The starting design is a 68-residue helical minibinder that lays its second and third helices against a mostly helical face of its target, a NYN domain-containing protein from Cytophagales. All structures and outcomes here are computed, and none has been checked by experiment.

Target: MAQTEIIWLVDVGYITRASRGRGRIDYLKVRAFLEKRFSSHCEAIIFNGVDKHYGIDHGLKQFYHTMEQSGVVVKLYEMEGGAQKQVDVAIASHIVYHAMKGNLVVLSTGDRDFVPAIQLAINQGGTVTLMTYDFGVHGDLINLAHERLFFESFPELLR

Starting design: EEDIEELKKLIKEEIDDDMDDFQKKEVEEVFEIIIPIINKNGKFNKKFIKKFKKALKSFIKILKSLAS

Computed backbone of the complex, before any changes:
């Protein structure tokens, strides 16, 4: 059975950079907002890199633990030489996988490097919504997305 | 059933040695999970196999590009 779910894929690197001066998102409120807007269950998946030598600081571990207790999926990947190679591969894989599975992909990143994965997802009959800040999103992503939502348009989602 | 194994074989044939283990795992998980969903429609004609192979090659190319 293919059921239409909302899969919210979050590039934490993008969110961290874009939130400066714009307010931090409340991840659980955004998940609930997406469920209401699209009348379907939303699975939130956050992606981040970890440096092998320094690990994850205590405050960040507490954040991930709180997210996991609330049903948010946390995906952490080892970085090599500071590069987010595995994070980017994982996000692209989830875009394509969920589009092919028949799910609605909501993507929170601004990096043009995801253009080919989004294009493949669309070619396979999927739909991709961008939900981002009005900052740091490449025009090529905007041109491909079926819909664009802004955190700033919904102040109740910001802290 | 024979068609399912043929698709799995195509996945393994398209994976090459210049992909790292993480990339290989991602390709297998994405495309192997899709096979049962597609099989419920019962259409494994030559047109479908051609589209599947094209999508698989495109996906592999995308992953290699992200890693470079």
């Amino acid at each position: 059975m293919a059921q239409t779910e909302i899969i919210w894929l979050v590039d934490v690197g993008y969110i961290t950079r874009a939130s400066r001066g714009r307010g931090r998102i409340d991840y659980l409120k955004v998940r609930a907002f997406l469920e209401k807007r699209f009348s379907s269950h939303c699975e939130a998946i956050i992606f981040n890199g970890v440096d092998k030598h320094y690990g994850i600081d205590h405050g960040l571990k507490q954040f991930y633990h709180t997210m996991e207790q609330s049903g948010v999926v946390v995906k952490l990947y080892e970085m090599e030489g500071g590069a987010q190679k595995q994070v980017d591969v994982a996000i692209a894989s989830h875009i394509v996988y969920h589009a092919m599975k028949g799910n609605l992909v909501v993507l929170s990143t601004g990096d043009r490097d995801f253009v080919p994965a989004i294009q493949l997802a669309i070619n396979q009959g999927g739909t991709v919504t961008l939900m981002t800040y009005d900052f740091g999103v490449h025009g090529d992503l905007i041109n491909l997305a079926h819909e664009r939502l802004f955190f700033e348009s919904f102040p109740e989602l910001l802290r | 059933e024979e068609d399912i194994e043929e698709l799995k074989k195509l996945i393994k044939e398209e994976i090459d040695d210049d992909m790292d283990d993480f990339q290989k795992k991602e390709v297998e998980e994405v495309f192997e999970i899709i096979i049962p969903i597609i099989n419920k429609n019962g259409k494994f004609n030559k047109k479908f196999i051609k589209k599947f192979k094209k999508a698989l090659k495109s996906f592999i190319k995308i992953l290699k590009s992200l890693a470079s």

Below, residues numbered up to 68 are the binder's, and all higher numbers are the target's. Helix 2 runs from Phe22, against target Tyr77, to Ile37, against Lys101. Helix 3 covers target residues including Val89, Val96 and Leu120. Each step is made on the best design so far, called the reference, and compared with it.

Problem 1. Phe59, in helix 3, rests on target Ser93, Val96 and Leu120. What does Phe59 to Val do?

Solution. It is predicted to weaken binding greatly, and no reliable pose emerges. Valine, short and branched near the backbone, probably cannot fill the space.

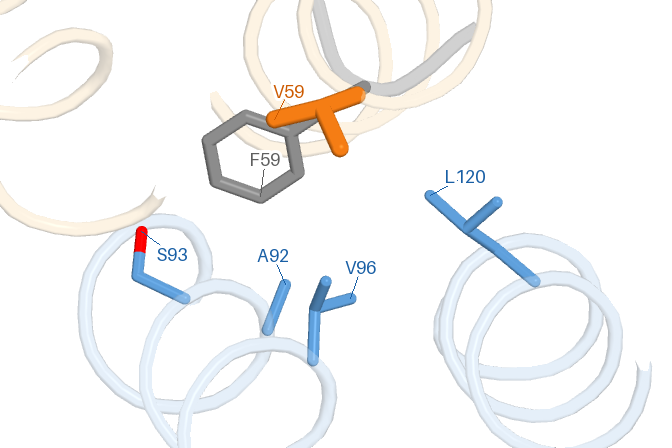
Phe59 to Val laid onto the earlier pose, with the old side chain gray, the new one orange, and target Ser93, Val96 and Leu120 blue. Throughout, dashed lines are the polar contacts of just the one model drawn; the text goes by what most predictions agree on, which may be fewer bonds.

Problem 2. Glu26, in helix 2, touches target Ser93 and hydrogen-bonds to it. How does Glu26 to Leu fare?

Solution. Predicted binding is sharply reduced, and the binder's placement becomes uncertain. Leucine's side chain cannot hydrogen-bond, a likely cause.

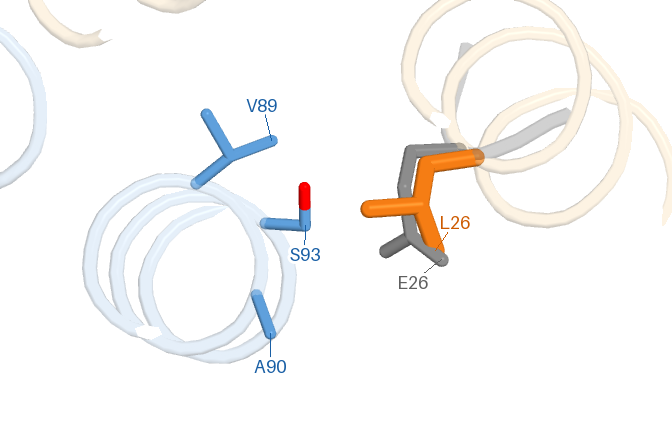
Glu26 to Leu beside target Val89, Ala90 and Ser93.

Problem 3. Glu2, in helix 1, makes no lasting target contact. What follows from Glu2 to Asp?

Solution. The design ranks better and becomes the reference. Asp2 also stays off the target, while Glu26 shifts its packing from Ser93 to Val89 and keeps its hydrogen bond. These contacts do not explain the gain.

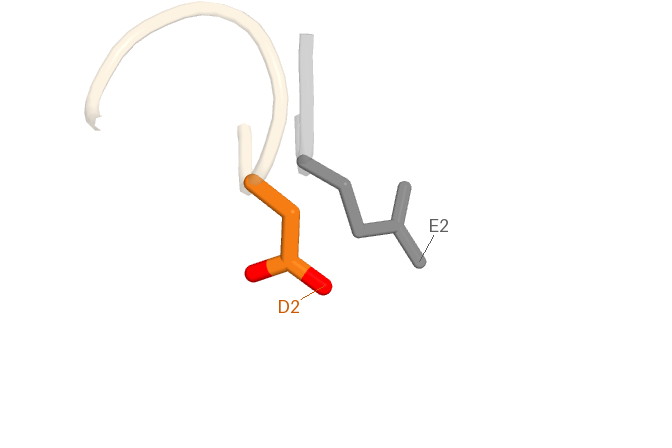
Glu2 to Asp, with no target residue nearby.

Problem 4. Phe22 touches target Tyr77, Gln86 and Val89; Ile34 touches Tyr97, Met100 and Lys101. In helix 3, Ile62 meets Pro116, Ala117 and Leu120, and Leu66 meets Asp88, Val89 and Asp113. What about Phe22 to Met, Ile34 to Val, Ile62 to Met and Leu66 to Ile together?

Solution. The set is predicted to be very damaging, leaving no dependable pose. All four remain hydrophobic, which suggests that shape matters, but none can be blamed individually.

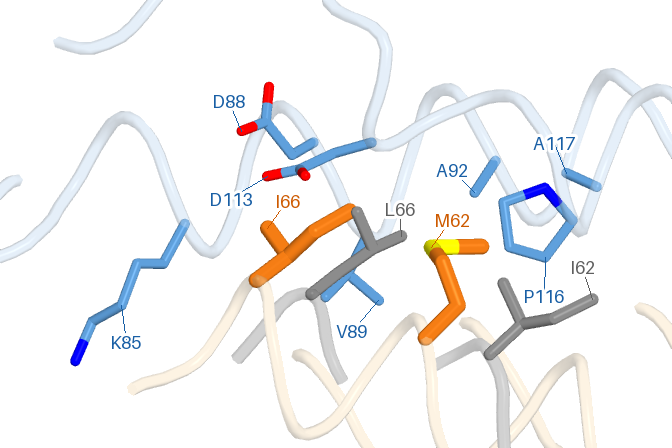
Leu66 to Ile and Ile62 to Met near target Asp88, Val89 and Pro116.

Problem 5. Glu26 now lies against target Val89 while bonding to Ser93. What does Glu26 to Gly do?

Solution. It is expected to reduce affinity greatly, and the pose is unresolved. As with leucine, the hydrogen bond is forfeited, and glycine may also loosen the helix.

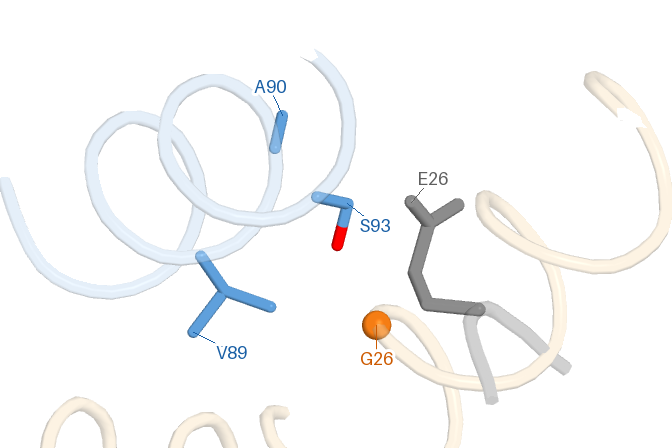
Glu26 to Gly beside target Val89, Ala90 and Ser93.

Problem 6. Ala67, at the end of helix 3, has a backbone hydrogen bond to target Lys85. How does Ala67 to Met compare?

Solution. Predicted binding is essentially unchanged, so the reference stays. The bond persists, presumably because it needs no particular side chain.

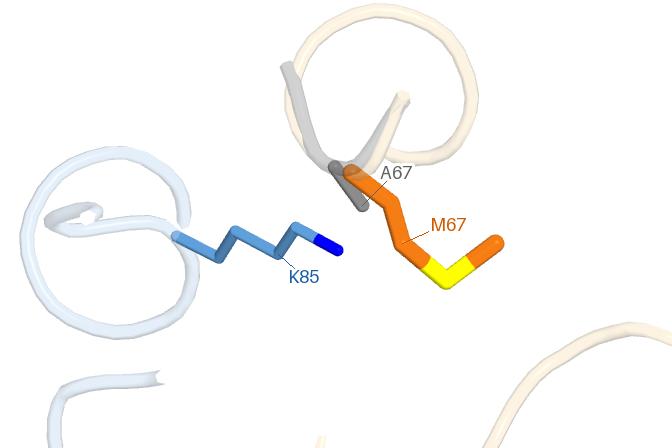
Ala67 to Met beside target Lys85.

Problem 7. Phe22 sits against target Tyr77, Gln86 and Val89. What happens with Phe22 to Ile?

Solution. The design ranks far worse and cannot be placed with confidence. Isoleucine probably lacks the reach and flat face that suit packing against Tyr77.

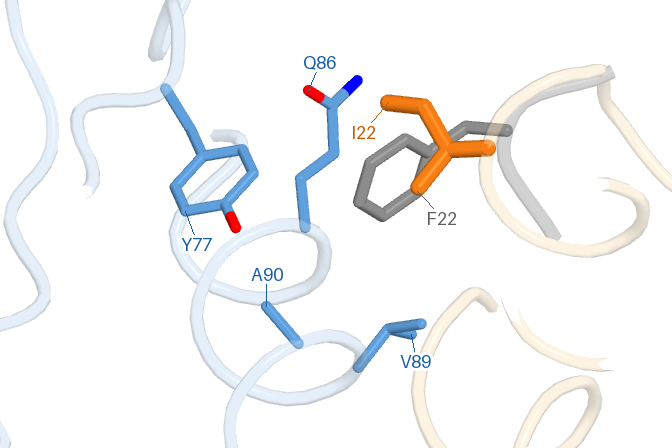
Phe22 to Ile among target Tyr77, Gln86, Val89 and Ala90.

Problem 8. Asp3 has no stable target contact, Ile34 meets Tyr97, Met100 and Lys101, Phe59 meets Ser93, Val96 and Leu120, and Ala67 bonds to Lys85. What comes of Asp3 to Tyr, Ile34 to Met, Phe59 to Leu and Ala67 to Met?

Solution. Together they are predicted to weaken binding severely, with no trustworthy pose. Met67 was tolerated alone, so suspicion falls on the others or on the combination.

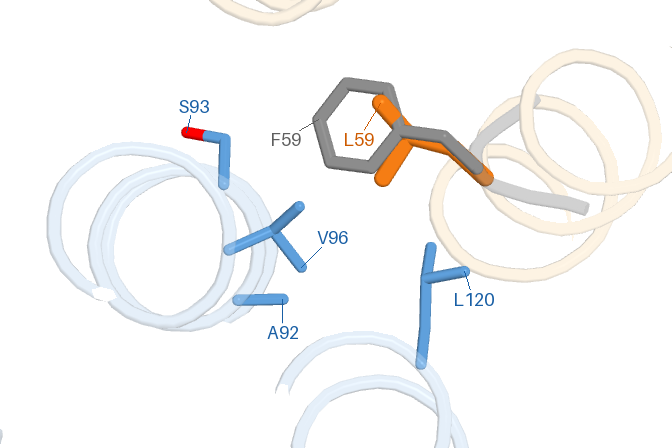
Phe59 to Leu near target Ser93, Val96 and Leu120.

Problem 9. In helix 2, Glu29 has no regular partner and Ile33 touches target Tyr97. Ala67 bonds to Lys85, which the terminal Ser68 grazes. How do Glu29 to Met, Ile33 to Leu, Ala67 to Met and Ser68 to Ala fare?

Solution. Predicted binding is improved, and all four substitutions carry forward. Met67 adds packing against Lys85 and Val89, while the other three keep much the same contacts. That packing may help, though Met67 alone brought no gain.

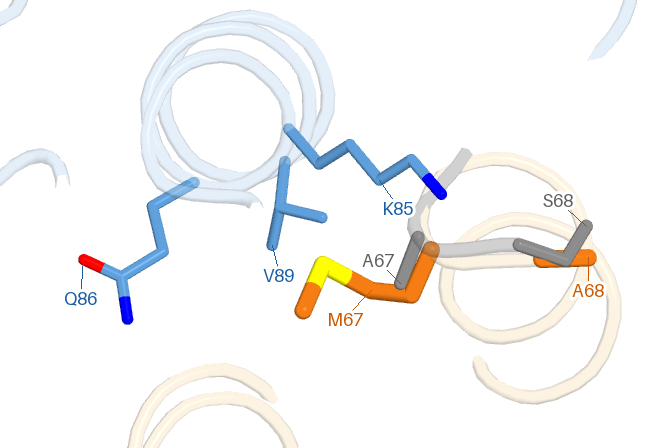
Ala67 to Met and Ser68 to Ala near target Lys85, Gln86 and Val89.

Problem 10. Phe22 leans on target Tyr77, Leu33 on Tyr97, Phe59 on Val96 and Leu66 on Val89, among other contacts. What about Phe22 to Leu, Leu33 to Trp, Phe59 to Tyr and Leu66 to Ile?

Solution. This combination ranks far worse and yields no convincing pose. Reshaping four packing residues probably spoils the fit, but their effects cannot be separated.

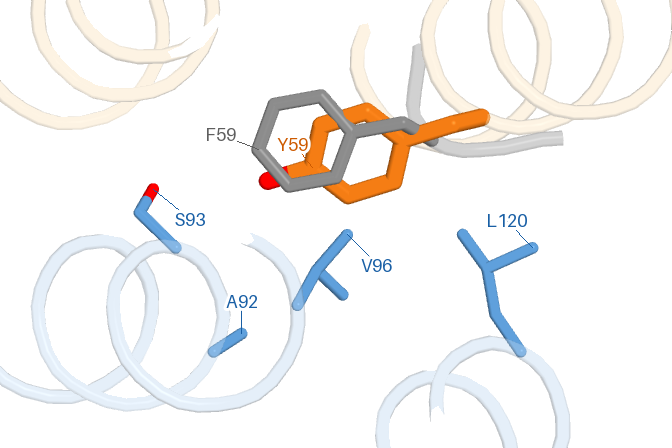
Phe59 to Tyr laid onto the earlier pose, near target Ser93, Val96 and Leu120.

Problem 11. Pro36, in helix 2, has no steady partner, while Phe59 touches target Ser93, Val96 and Leu120. What do Pro36 to Glu and Phe59 to Leu do?

Solution. The pair is expected to enhance affinity and enters the reference. Glu36 stays off the target and Leu59 touches only Val96. Met29 gains Ser93 and His94, and Glu26 packs against Ser93 again, while Phe31 loses Met100. Removing proline may regularize helix 2, or leucine may let it settle differently; neither is isolated.

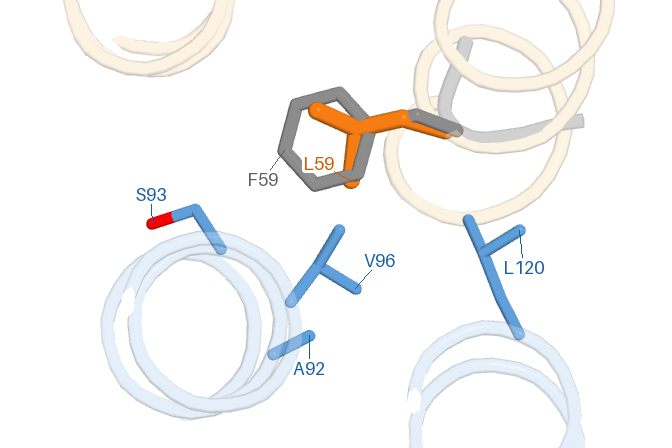
Phe59 to Leu beside target Ala92, Ser93, Val96 and Leu120.

Problem 12. Glu26 bonds to target Ser93, and Met29 lies across Ser93, His94 and Tyr97. How do Glu26 to His and Met29 to Tyr compare?

Solution. Predicted binding is greatly reduced. The binder shifts, leaving His26 brushing Gln86 and Tyr29 against Tyr77 and Gln86, while Phe22 loses Tyr77 and Val89. The rings may not fit the original site, and the Ser93 bond is gone.

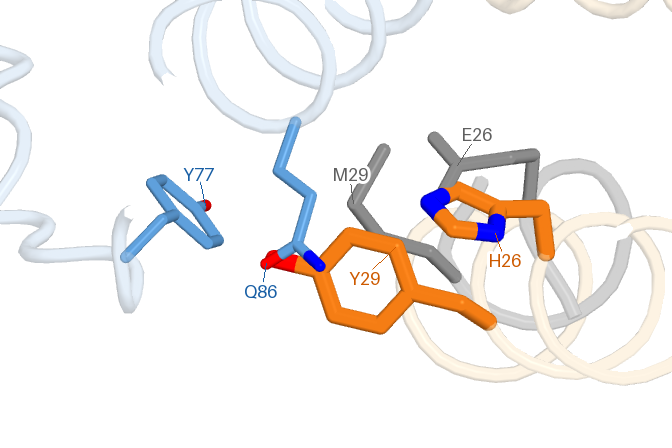
Met29 to Tyr and Glu26 to His near target Tyr77 and Gln86, with the old binder laid onto the new pose.

Problem 13. Ile37, in helix 2, now grazes target Met100. What does Ile37 to Ser do?

Solution. It is predicted to be highly damaging. Ser37 holds no contact, Leu33 loses Met100 and Lys101, and Met29 loses Ser93, although Lys51 gains Gln124. Isoleucine may support the neighbors that do the packing.

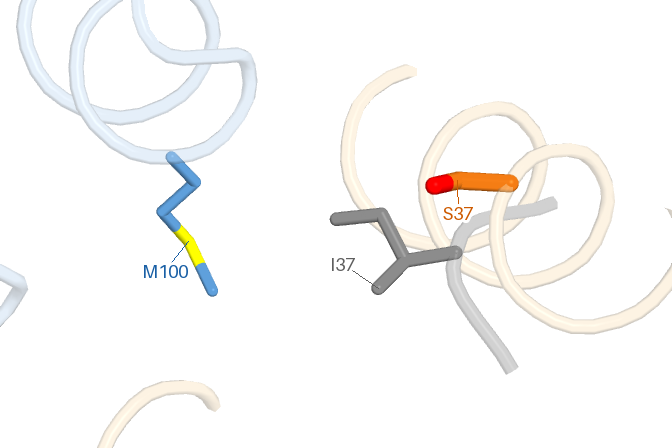
Ile37 to Ser near target Met100.

Problem 14. Leu66 meets target Asp88, Val89 and Asp113, and Ala68 now has a backbone hydrogen bond to Lys85. What follows from Leu66 to Trp and Ala68 to Gly?

Solution. The design ranks far worse. Trp66 keeps leucine's partners and adds Ala92, Phe114 and a backbone bond to Lys85. However, Gly68 disengages, Val30 loses Tyr97, Leu33 loses Met100 and Leu59 loses Val96. The large ring may gain local contacts by prying the rest away, though glycine could contribute.

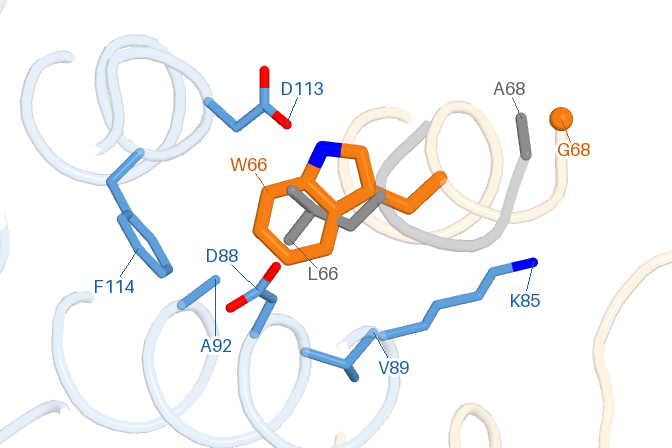
Leu66 to Trp and Ala68 to Gly near target Lys85, Val89, Asp113 and Phe114.

Problem 15. Ile62 rests on target Pro116, Ala117 and Leu120. How does Ile62 to Leu fare?

Solution. A large reduction in affinity is expected. Leu62 keeps Pro116 and Ala117 but loses Leu120, while Lys51 gains Gln124. The side chains are isomers, so the position of the branch seems to matter.

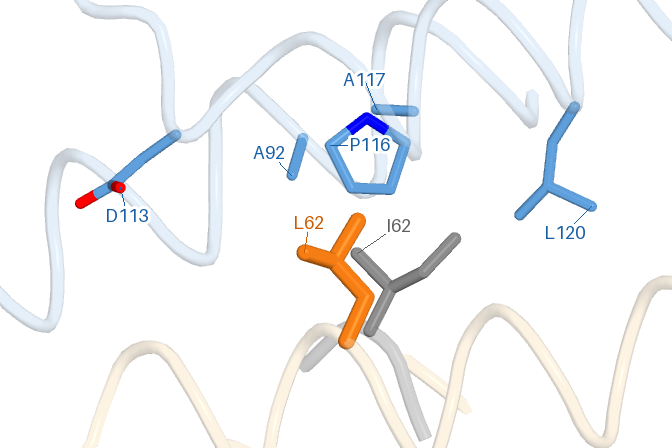
Ile62 to Leu beside target Pro116, Ala117 and Leu120.

Problem 16. Phe22 touches target Tyr77, Gln86, Val89 and Ala90, and Leu63 touches Val89. Glu26 bonds to Ser93, and Ala68 to Lys85. What about Phe22 to Met, Glu26 to Met, Leu63 to Met and Ala68 to Leu?

Solution. They are predicted to weaken binding greatly, and no clear pose remains. Losing the ring at 22 and the hydrogen bond at 26 plausibly contributes, given the earlier single substitutions.

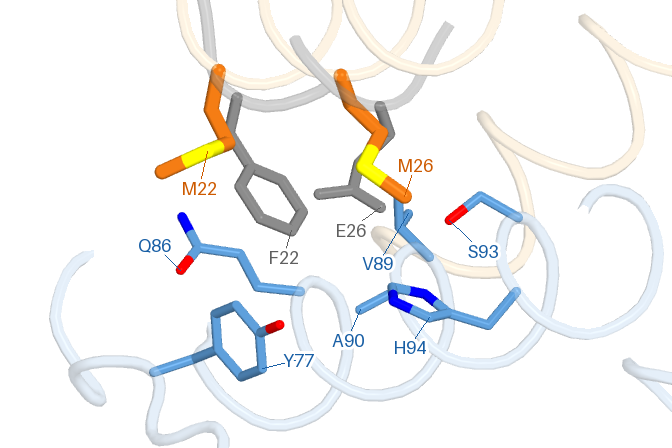
Glu26 to Met and Phe22 to Met laid onto the earlier pose, near target Tyr77, Val89 and Ser93.

Problem 17. Leu33 lies against target Tyr97, Met100 and Lys101. What does Leu33 to Ile do?

Solution. Predicted binding is reduced. The binder shifts, placing Ile33 on Tyr77, Val89 and Ala90, displacing Phe22, and giving Glu36 a salt bridge to Lys75. Isoleucine allowed the original pose in the starting design, so the preference for leucine may depend on its surroundings.

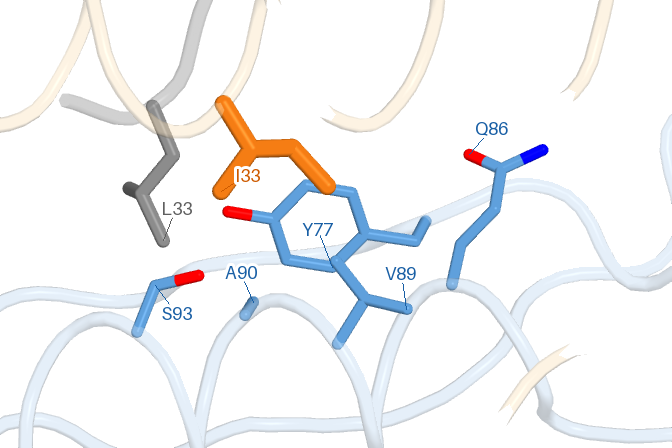
Leu33 to Ile near target Tyr77, Val89 and Ala90, with the old binder laid onto the new pose.

Problem 18. Ser58, in helix 3, touches target Leu120. How does Ser58 to Ala compare?

Solution. It is predicted to strengthen binding and is kept. Ala58 retains the Leu120 contact. Alanine favors helices and probably suits this nonpolar neighbor better than a hydroxyl does.

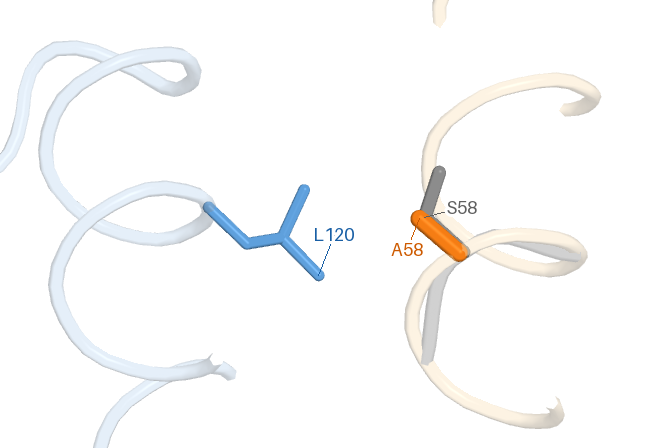
Ser58 to Ala beside target Leu120.

The best design overall carries Asp2, Met29, Leu33, Glu36, Ala58, Leu59, Met67 and Ala68. It ranks far better than the start, and its interface is predicted with confidence.

Final design: EDDIEELKKLIKEEIDDDMDDFQKKEVEMVFELIIEIINKNGKFNKKFIKKFKKALKALIKILKSLMA

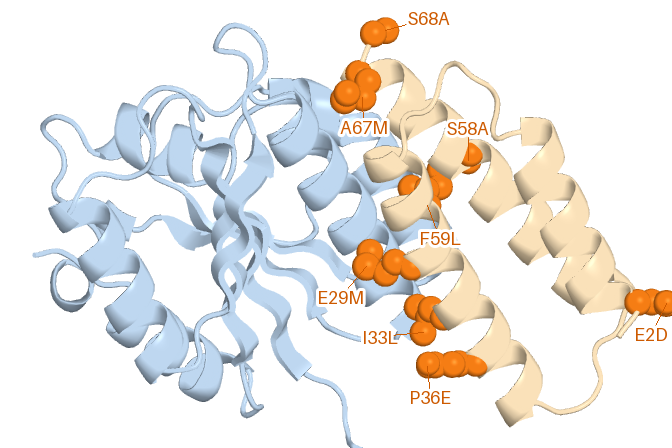
The final complex, with the target pale blue, the binder pale orange, and side chains that differ from the start as orange spheres.

The predictions favor two largely hydrophobic helical faces with a well-placed hydrogen bond. On helix 2, that means a phenylalanine ring at 22 against target Tyr77, glutamate at 26 for Ser93, and leucine at 33 across Tyr97, Met100 and Lys101. Nonpolar Met29, Val30 and Ile34 extend this surface, and Ile37 appears to support it. On helix 3, the favored set is alanine at 58 and isoleucine at 62 by Leu120, leucine at 59 on Val96, and Leu63, Leu66 and Met67 around Val89.

The predictions disfavor giving up the Ser93 bond or the ring at 22, shrinking 59 to valine or 37 to serine, and probably enlarging 66 to tryptophan. Even exchanging leucine and isoleucine at 33 or 62 reduces predicted binding, so side-chain shape deserves as much attention as hydrophobicity.